# Side-chain edits to a minibinder against Alba

The target is the DNA/RNA-binding protein Alba from Thermoprotei.

Target sequence: MGEESKITIGNKPLIDYIVSLAILFNQGIRRIIIRGSGDKISKAIAVYNALKERMGDAVKLNDVRIGSENRRGRMVSYIEIVVEKVL

Starting binder, a 91-residue minibinder: DEEDEDEEEEEEAIKFLQRLINFVKNTKNISPLIAKILFEALVEYIKAVGGGKVPKSLAKTALTLMAKAAGLEDSSTYKKWQKELNEALNQ

Predicted structure:
Amino acid sequence: MGEESKITIGNKPLIDYIVSLAILFNQGIRRIIIRGSGDKISKAIAVYNALKERMGDAVKLNDVRIGSENRRGRMVSYIEIVVEKVL
Amino acid sequence: DEEDEDEEEEEEAIKFLQRLINFVKNTKNISPLIAKILFEALVEYIKAVGGGKVPKSLAKTALTLMAKAAGLEDSSTYKKWQKELNEALNQ
Repeated sequence: MGEESKITIGNKPLIDYIVSLAILFNQGIRRIIIRGSGDKISKAIAVYNALKERMGDAVKLNDVRIGSENRRGRMVSYIEIVVEKVL
Repeated sequence: DEEDEDEEEEEEAIKFLQRLINFVKNTKNISPLIAKILFEALVEYIKAVGGGKVPKSLAKTALTLMAKAAGLEDSSTYKKWQKELNEALNQ
């Protein structure tokens, strides 16, 4: 049973996020949202690129969502990169 | 001069290795693709921090458990990975 999960990009090394993504896919999660806000947007893209490099056609890019949200009275830009494991 | 950073890097390496080991110990099977991703992450991590800062026995245990979980124990892939791991640890 595959459900959706979200990984929010912070200050951990990029490879830690790749390990997290691999673990989630192995546990049966089919769809993962890689989210980055503010200065983490470029890192979220880097995590997706690194995942795609390693998984190739075993993962697909379902969607890219961009926007802004109010966080503690401040507008913060974000990206959400939606990836799905191909069966 | 840089010894405090070395201790912090060693602690982070232990945490990274323990995370991999804990996942693989609690997982009956992992696919060959997932095992490859985890092995490549292990090697990339070792190269980034320097092989001398990574506990060698923990790294070798992580690989052994990955191969076991992926069904690769008697494979040429596992022997290749052992060689690659040893090379990374000795840099």

Nothing here is measured: every structure and every effect on binding is computed.

## Asn29Lys

The starting binder is the first working design, the best so far against which each mutant is compared. Asn29Lys edits a binder loop residue that only grazes target Asn26. Once it is introduced, predicted binding is about the same, and the edit is not kept. Lysine makes equally light contact with Asn26, suggesting that this side chain contributes little.

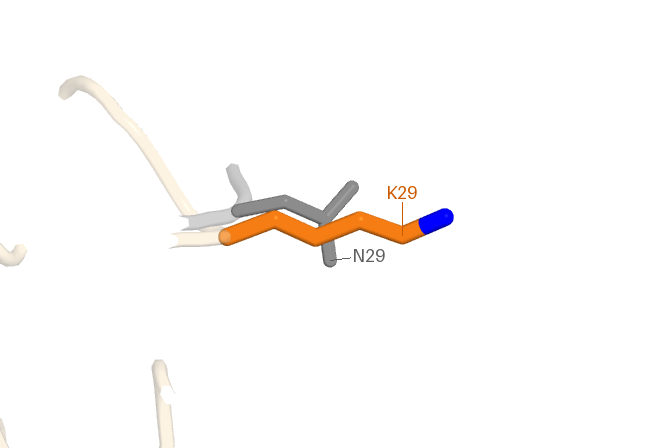
Asn29Lys, with no target residue near enough to draw; close-ups show the old side chain in gray, the new in orange and target residues in blue. Each close-up shows one of several predicted models, with close polar atoms joined by dashes; the text goes by what most predictions agree on, which may be fewer bonds.

## Ile34Leu

Ile34, in binder helix 2, rests against target Ala22 and Asn26. The binder with Ile34Leu is expected to bind less avidly than the working design, so isoleucine stays. Leucine reaches the same residues, but binder Ile30 loses contact with Asn26. Moving the side-chain branch probably disturbs the fit of the neighboring loop.

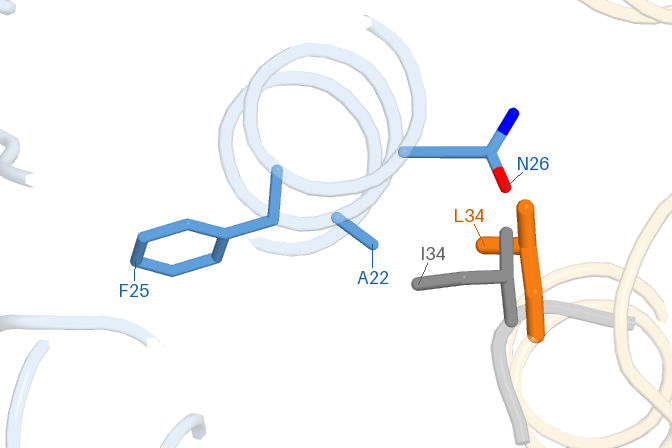
Ile34Leu beside target Ala22, Phe25 and Asn26.

## Phe23Ile

Phe23, in binder helix 1, lies against target Ile23 and Asn26. Following Phe23Ile, the binder is predicted to hold the target about as tightly, and the edit is set aside. Isoleucine retains only the contact with target Ile23. However, binder Phe16 now meets target Asp16, and the backbones of binder Asn29 and Ser31 hydrogen-bond to Asn26, which may offset the missing ring.

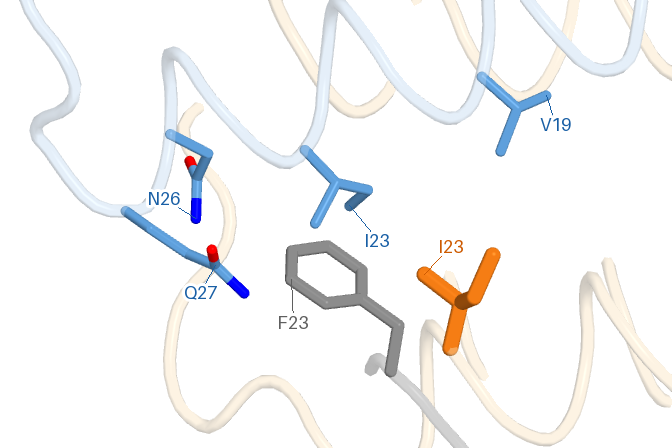
Phe23Ile with target Val19, Ile23, Asn26 and Gln27.

## Ile30Leu and Ala41Arg

Binder Ile30 sits in the loop against target Asn26, and Ala41 in helix 2 touches target Ile15. The modelled effect of Ile30Leu with Ala41Arg is a large loss of binding, and both are discarded. The mutant cannot be placed reliably on the target. A long, charged arginine may not fit where alanine meets a nonpolar surface, though the loop edit could also be responsible.

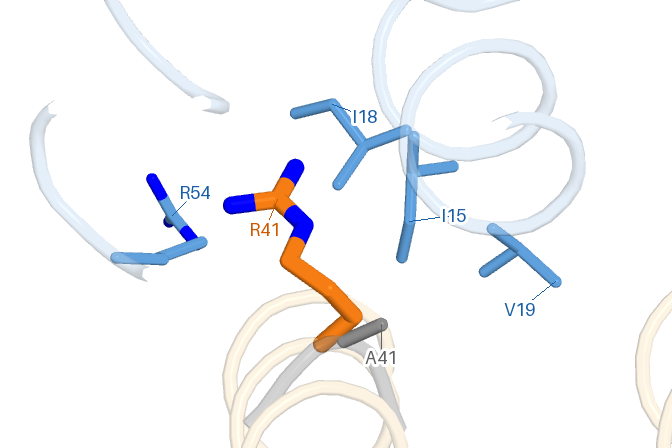
Ala41Arg with target Ile15, Ile18, Val19 and Arg54.

## Lys36Arg and Glu84Lys

Neither Lys36 in binder helix 2 nor Glu84 in helix 4 contacts the target consistently. Once Lys36Arg and Glu84Lys are introduced, the design becomes a tighter binder in the prediction, and both are carried forward. Arg36 hydrogen-bonds to the backbone of target Arg54, and the Asn29 backbone bonds to target Asn26, while Lys84 forms no lasting contact. Arginine's guanidinium is a plausible partner for a backbone carbonyl, but neither edit is tested alone.

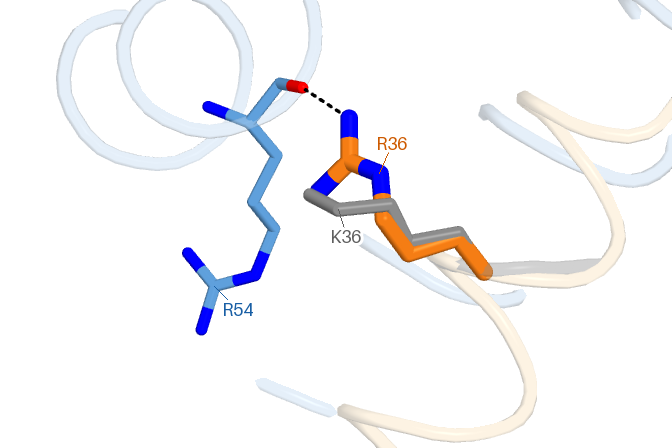
Lys36Arg next to target Arg54.

## Ile30Gln

Ile30Gln puts a polar amide at the binder loop position that leans on target Asn26. This mutant is expected to bind far less avidly than the working design and is dropped. Glutamine only brushes Asn26, and the backbone hydrogen bond from binder Asn29 disappears. The branched, nonpolar isoleucine probably holds the loop in position against the target.

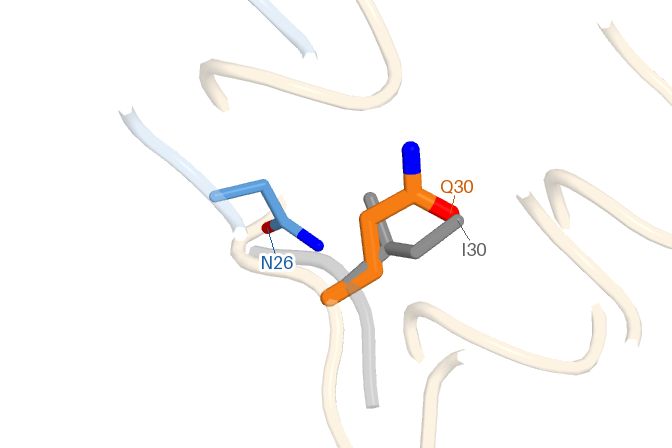
Ile30Gln beside target Asn26.

## Phe39Ala

Phe39, in binder helix 2, has no persistent contact with the target. Following Phe39Ala, the binder is predicted to bind more tightly, and this mutant becomes the working design. Alanine does not engage the target either, so the contacts leave the gain unexplained. Its strong helix propensity may help indirectly.

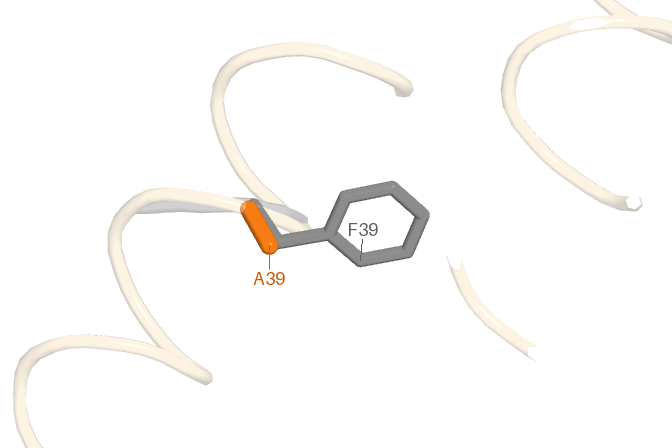
Phe39Ala, with no target residue within drawing range.

## Arg19Asp and Ile37Trp

Arg19, in binder helix 1, hydrogen-bonds to the backbone of target Asp16 and to Ser20, against which it also rests. Ile37, in helix 2, lies against target Arg54 and Met55. Arg19Asp with Ile37Trp sharply reduces computed binding, and neither is retained. No dependable bound arrangement emerges. Aspartate cannot donate arginine's hydrogen bonds and may be repelled by Asp16, while tryptophan may be too bulky; either could account for the result.

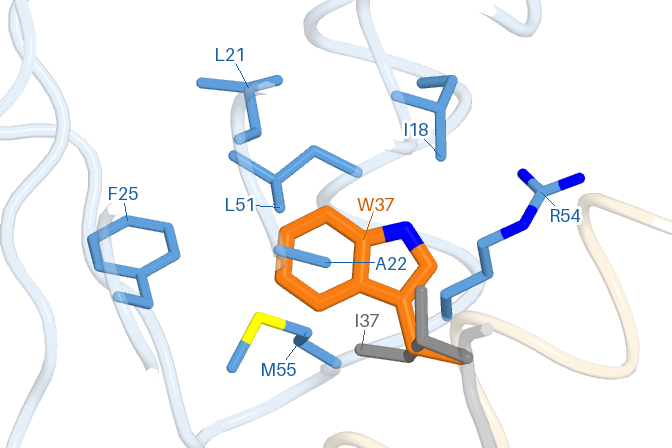
Ile37Trp among target Ile18, Leu21, Ala22, Phe25, Leu51, Arg54 and Met55.

## Ile34Val

Ile34Val shortens the binder side chain that meets target Ala22 and Asn26. Once it is introduced, the design becomes a weaker binder in the model, so Ile34 remains. Valine touches both residues, and binder Ile37 now reaches Ala22, but binder Tyr45 loses target Ile15. Since leucine also fares worse, the site appears to prefer both the length and the branching of isoleucine.

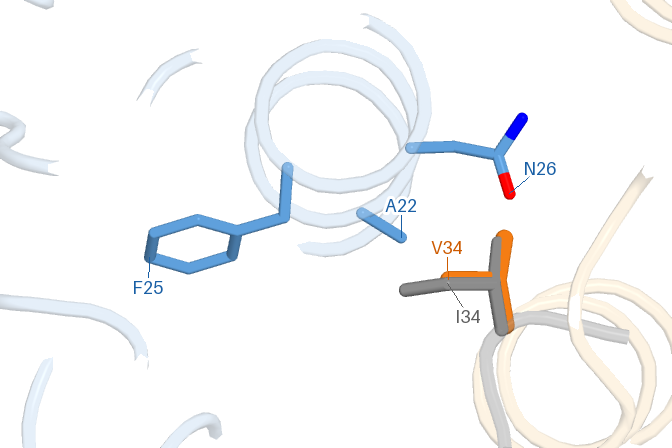
Ile34Val beside target Ala22, Phe25 and Asn26.

## Leu33Gln

Leu33, in binder helix 2, makes glancing contact with target Arg54, Met55 and Ala58. The binder with Leu33Gln is expected to bind less avidly, and the edit is not adopted. Glutamine lightly touches Met55, Ala58 and Lys85 of the target. The contacts are faint in both cases, but a nonpolar side chain may better suit the surface around Met55 and Ala58.

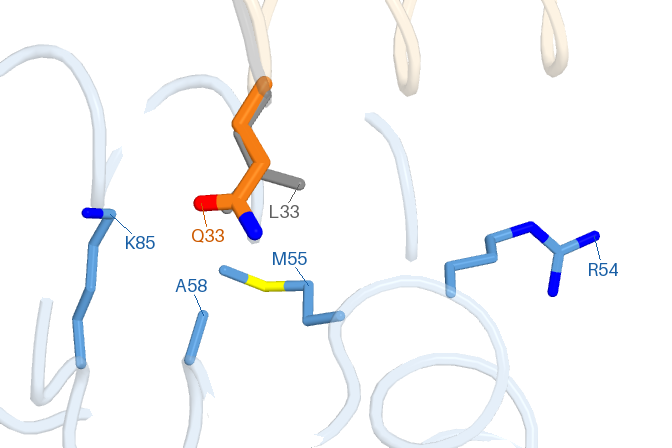
Leu33Gln with target Arg54, Met55, Ala58 and Lys85.

## Val49Leu

Val49, in binder helix 2, does not regularly touch the target. Following Val49Leu, predicted binding is about as tight as before, and the working design is unchanged. Leucine also finds no stable partner on the target, which is consistent with a conservative edit outside the interface.

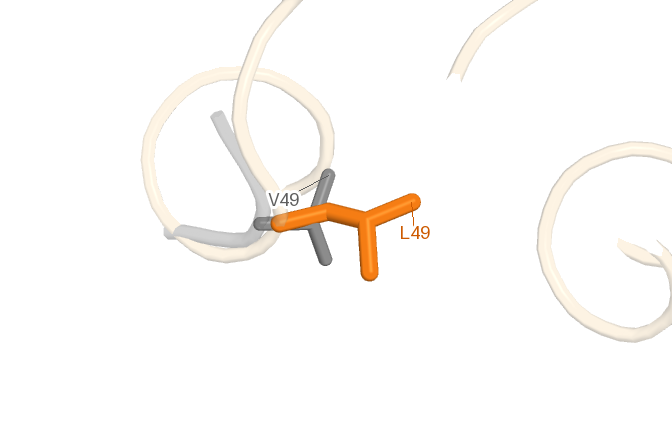
Val49Leu, with no target residue close enough to show.

## Arg19Ala and Ala41Gly

Arg19Ala and Ala41Gly trim the binder side chains that engage target Asp16 and Ser20, and target Ile15, respectively. Modelled binding is much weaker, and both edits are discarded. Ala19 has no sustained contact, and Gly41 only skims Ile15 and Val19. Binder Phe23 gains target Gln27, but Leu20 loses target Val19 and the Ser31 backbone loses its bond to target Asn26. Missing hydrogen bonds and a helix loosened by glycine are both plausible causes.

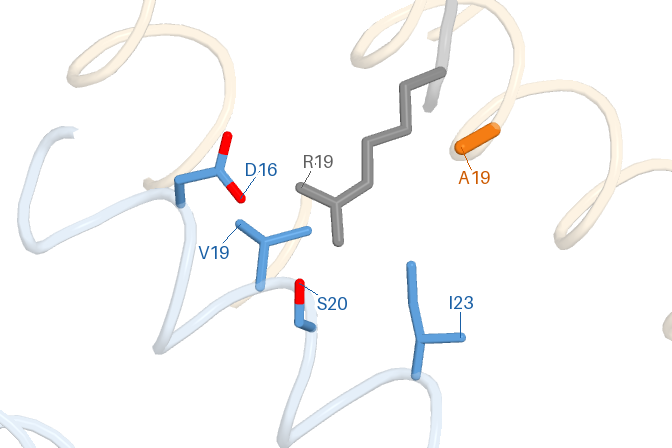
Arg19Ala with target Asp16, Val19, Ser20 and Ile23.

## Arg19Tyr and Leu38Val

Binder Arg19 bonds to target Asp16 and Ser20, while Leu38 in helix 2 covers target Val19. Once Arg19Tyr and Leu38Val are introduced, the design is predicted to be a far weaker binder, so neither goes forward. Tyrosine settles against target Ile23 without arginine's hydrogen bonds, and valine only grazes Val19 and Ala22. Both polar bonding and nonpolar packing appear to suffer, and their shares cannot be separated.

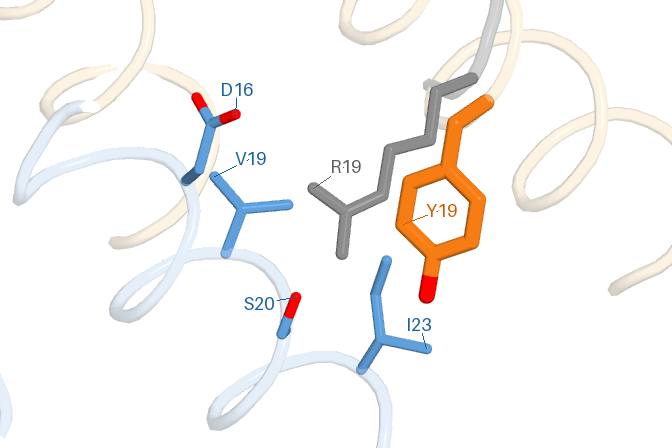
Arg19Tyr with target Asp16, Val19, Ser20 and Ile23.

## Tyr45Lys

Tyr45, in binder helix 2, rests on target Ile15. The binder with Tyr45Lys is expected to bind more avidly, and it becomes the working design. Lysine gives up that packing and forms a salt bridge with target Asp16. Pairing with the carboxylate seems to be worth more here than an aromatic contact.

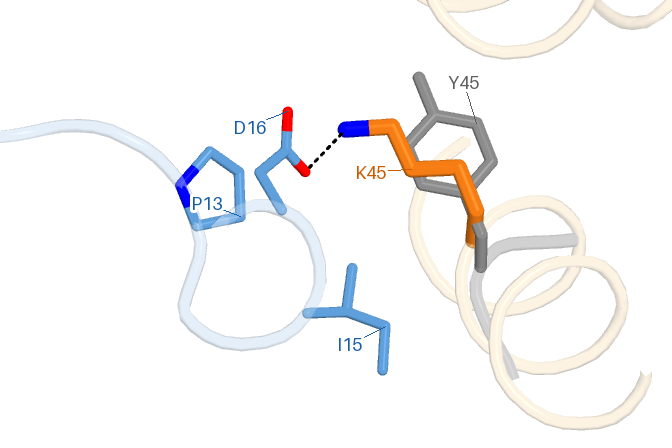
Tyr45Lys with target Pro13, Ile15 and Asp16.

## Ile30Gln with Lys45 in place

Ile30Gln again replaces the loop residue lying against target Asn26, now in a binder carrying Ala39 and Lys45. Following the edit, the binder is predicted to bind far less tightly, so Ile30 stays. As before, glutamine makes only slight contact and the Asn29 backbone bond is lost. Binder Phe16 also loses target Asp16, as does Arg19 its bond to that residue's backbone, suggesting that the loop helps to seat helix 1.

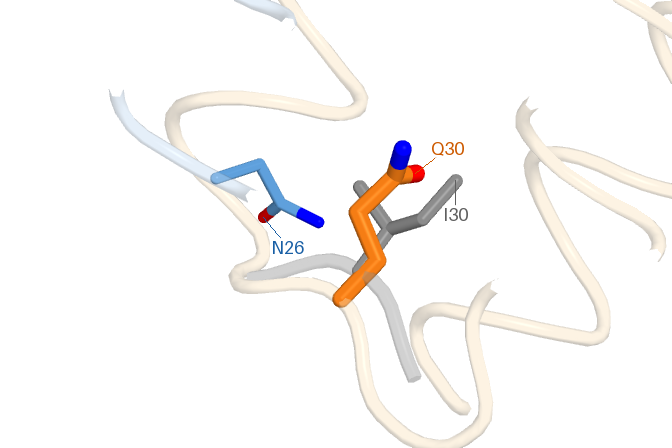
Ile30Gln next to target Asn26.

## Arg19Glu and Ala41Glu

Arg19Glu and Ala41Glu place acids at the binder positions that contact target Asp16 and Ser20, and target Ile15. Computed binding falls steeply, and both edits are left out. Glu19 holds no contact. Glu41 lies against target Ile18 and Val19 and forms a salt bridge with Arg54, while binder Glu44 loses its own; binder Phe16 gains target Ile15. The salt bridge is thus merely exchanged, and probably cannot offset the missing arginine or a charge beside nonpolar residues.

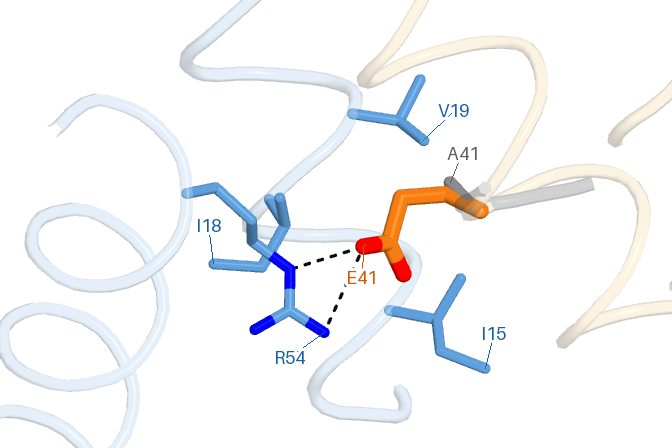
Ala41Glu with target Ile15, Ile18, Val19 and Arg54.

## The final design

The best design carries Lys36Arg, Phe39Ala, Tyr45Lys and Glu84Lys. It is predicted to bind far better than the starting binder, with a confidently modelled interface.

Final sequence: DEEDEDEEEEEEAIKFLQRLINFVKNTKNISPLIARILAEALVEKIKAVGGGKVPKSLAKTALTLMAKAAGLEDSSTYKKWQKKLNEALNQ

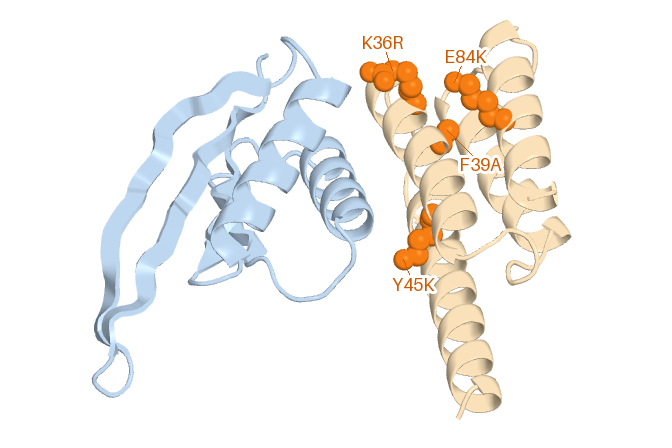
The final complex, with the target in pale blue, the binder in pale orange and the side chains that differ from the start as orange spheres.

## What the predictions favor against Alba

The predictions favor nonpolar side chains along the target helix from Ile15 to Asn26. Binder Phe16 and Leu38 cover Val19, Ala41 meets Ile15, and Phe23 meets Ile23 and Asn26, although isoleucine serves about as well at position 23. Around Asn26, isoleucine is preferred at binder positions 30 and 34, next to backbone hydrogen bonds from residues 29 and 31. Ile37 covers target Arg54 and Met55, with leucine preferred to glutamine nearby at position 33.

Polar contacts flank this surface. Near target Asp16 and Ser20, the predictions favor positively charged donors, binder Arg19 and Lys45. At target Arg54, binder Glu44 pairs with the side chain and Arg36 bonds to the backbone.

The edits to avoid are glutamine at binder position 30 or 33 and leucine or valine at position 34. Every mutant that replaces Arg19 or Ala41 is predicted to bind far more weakly, as are those with Leu30, Trp37 or Val38. These all come as paired edits, so they argue for keeping the original residues without showing what each costs alone.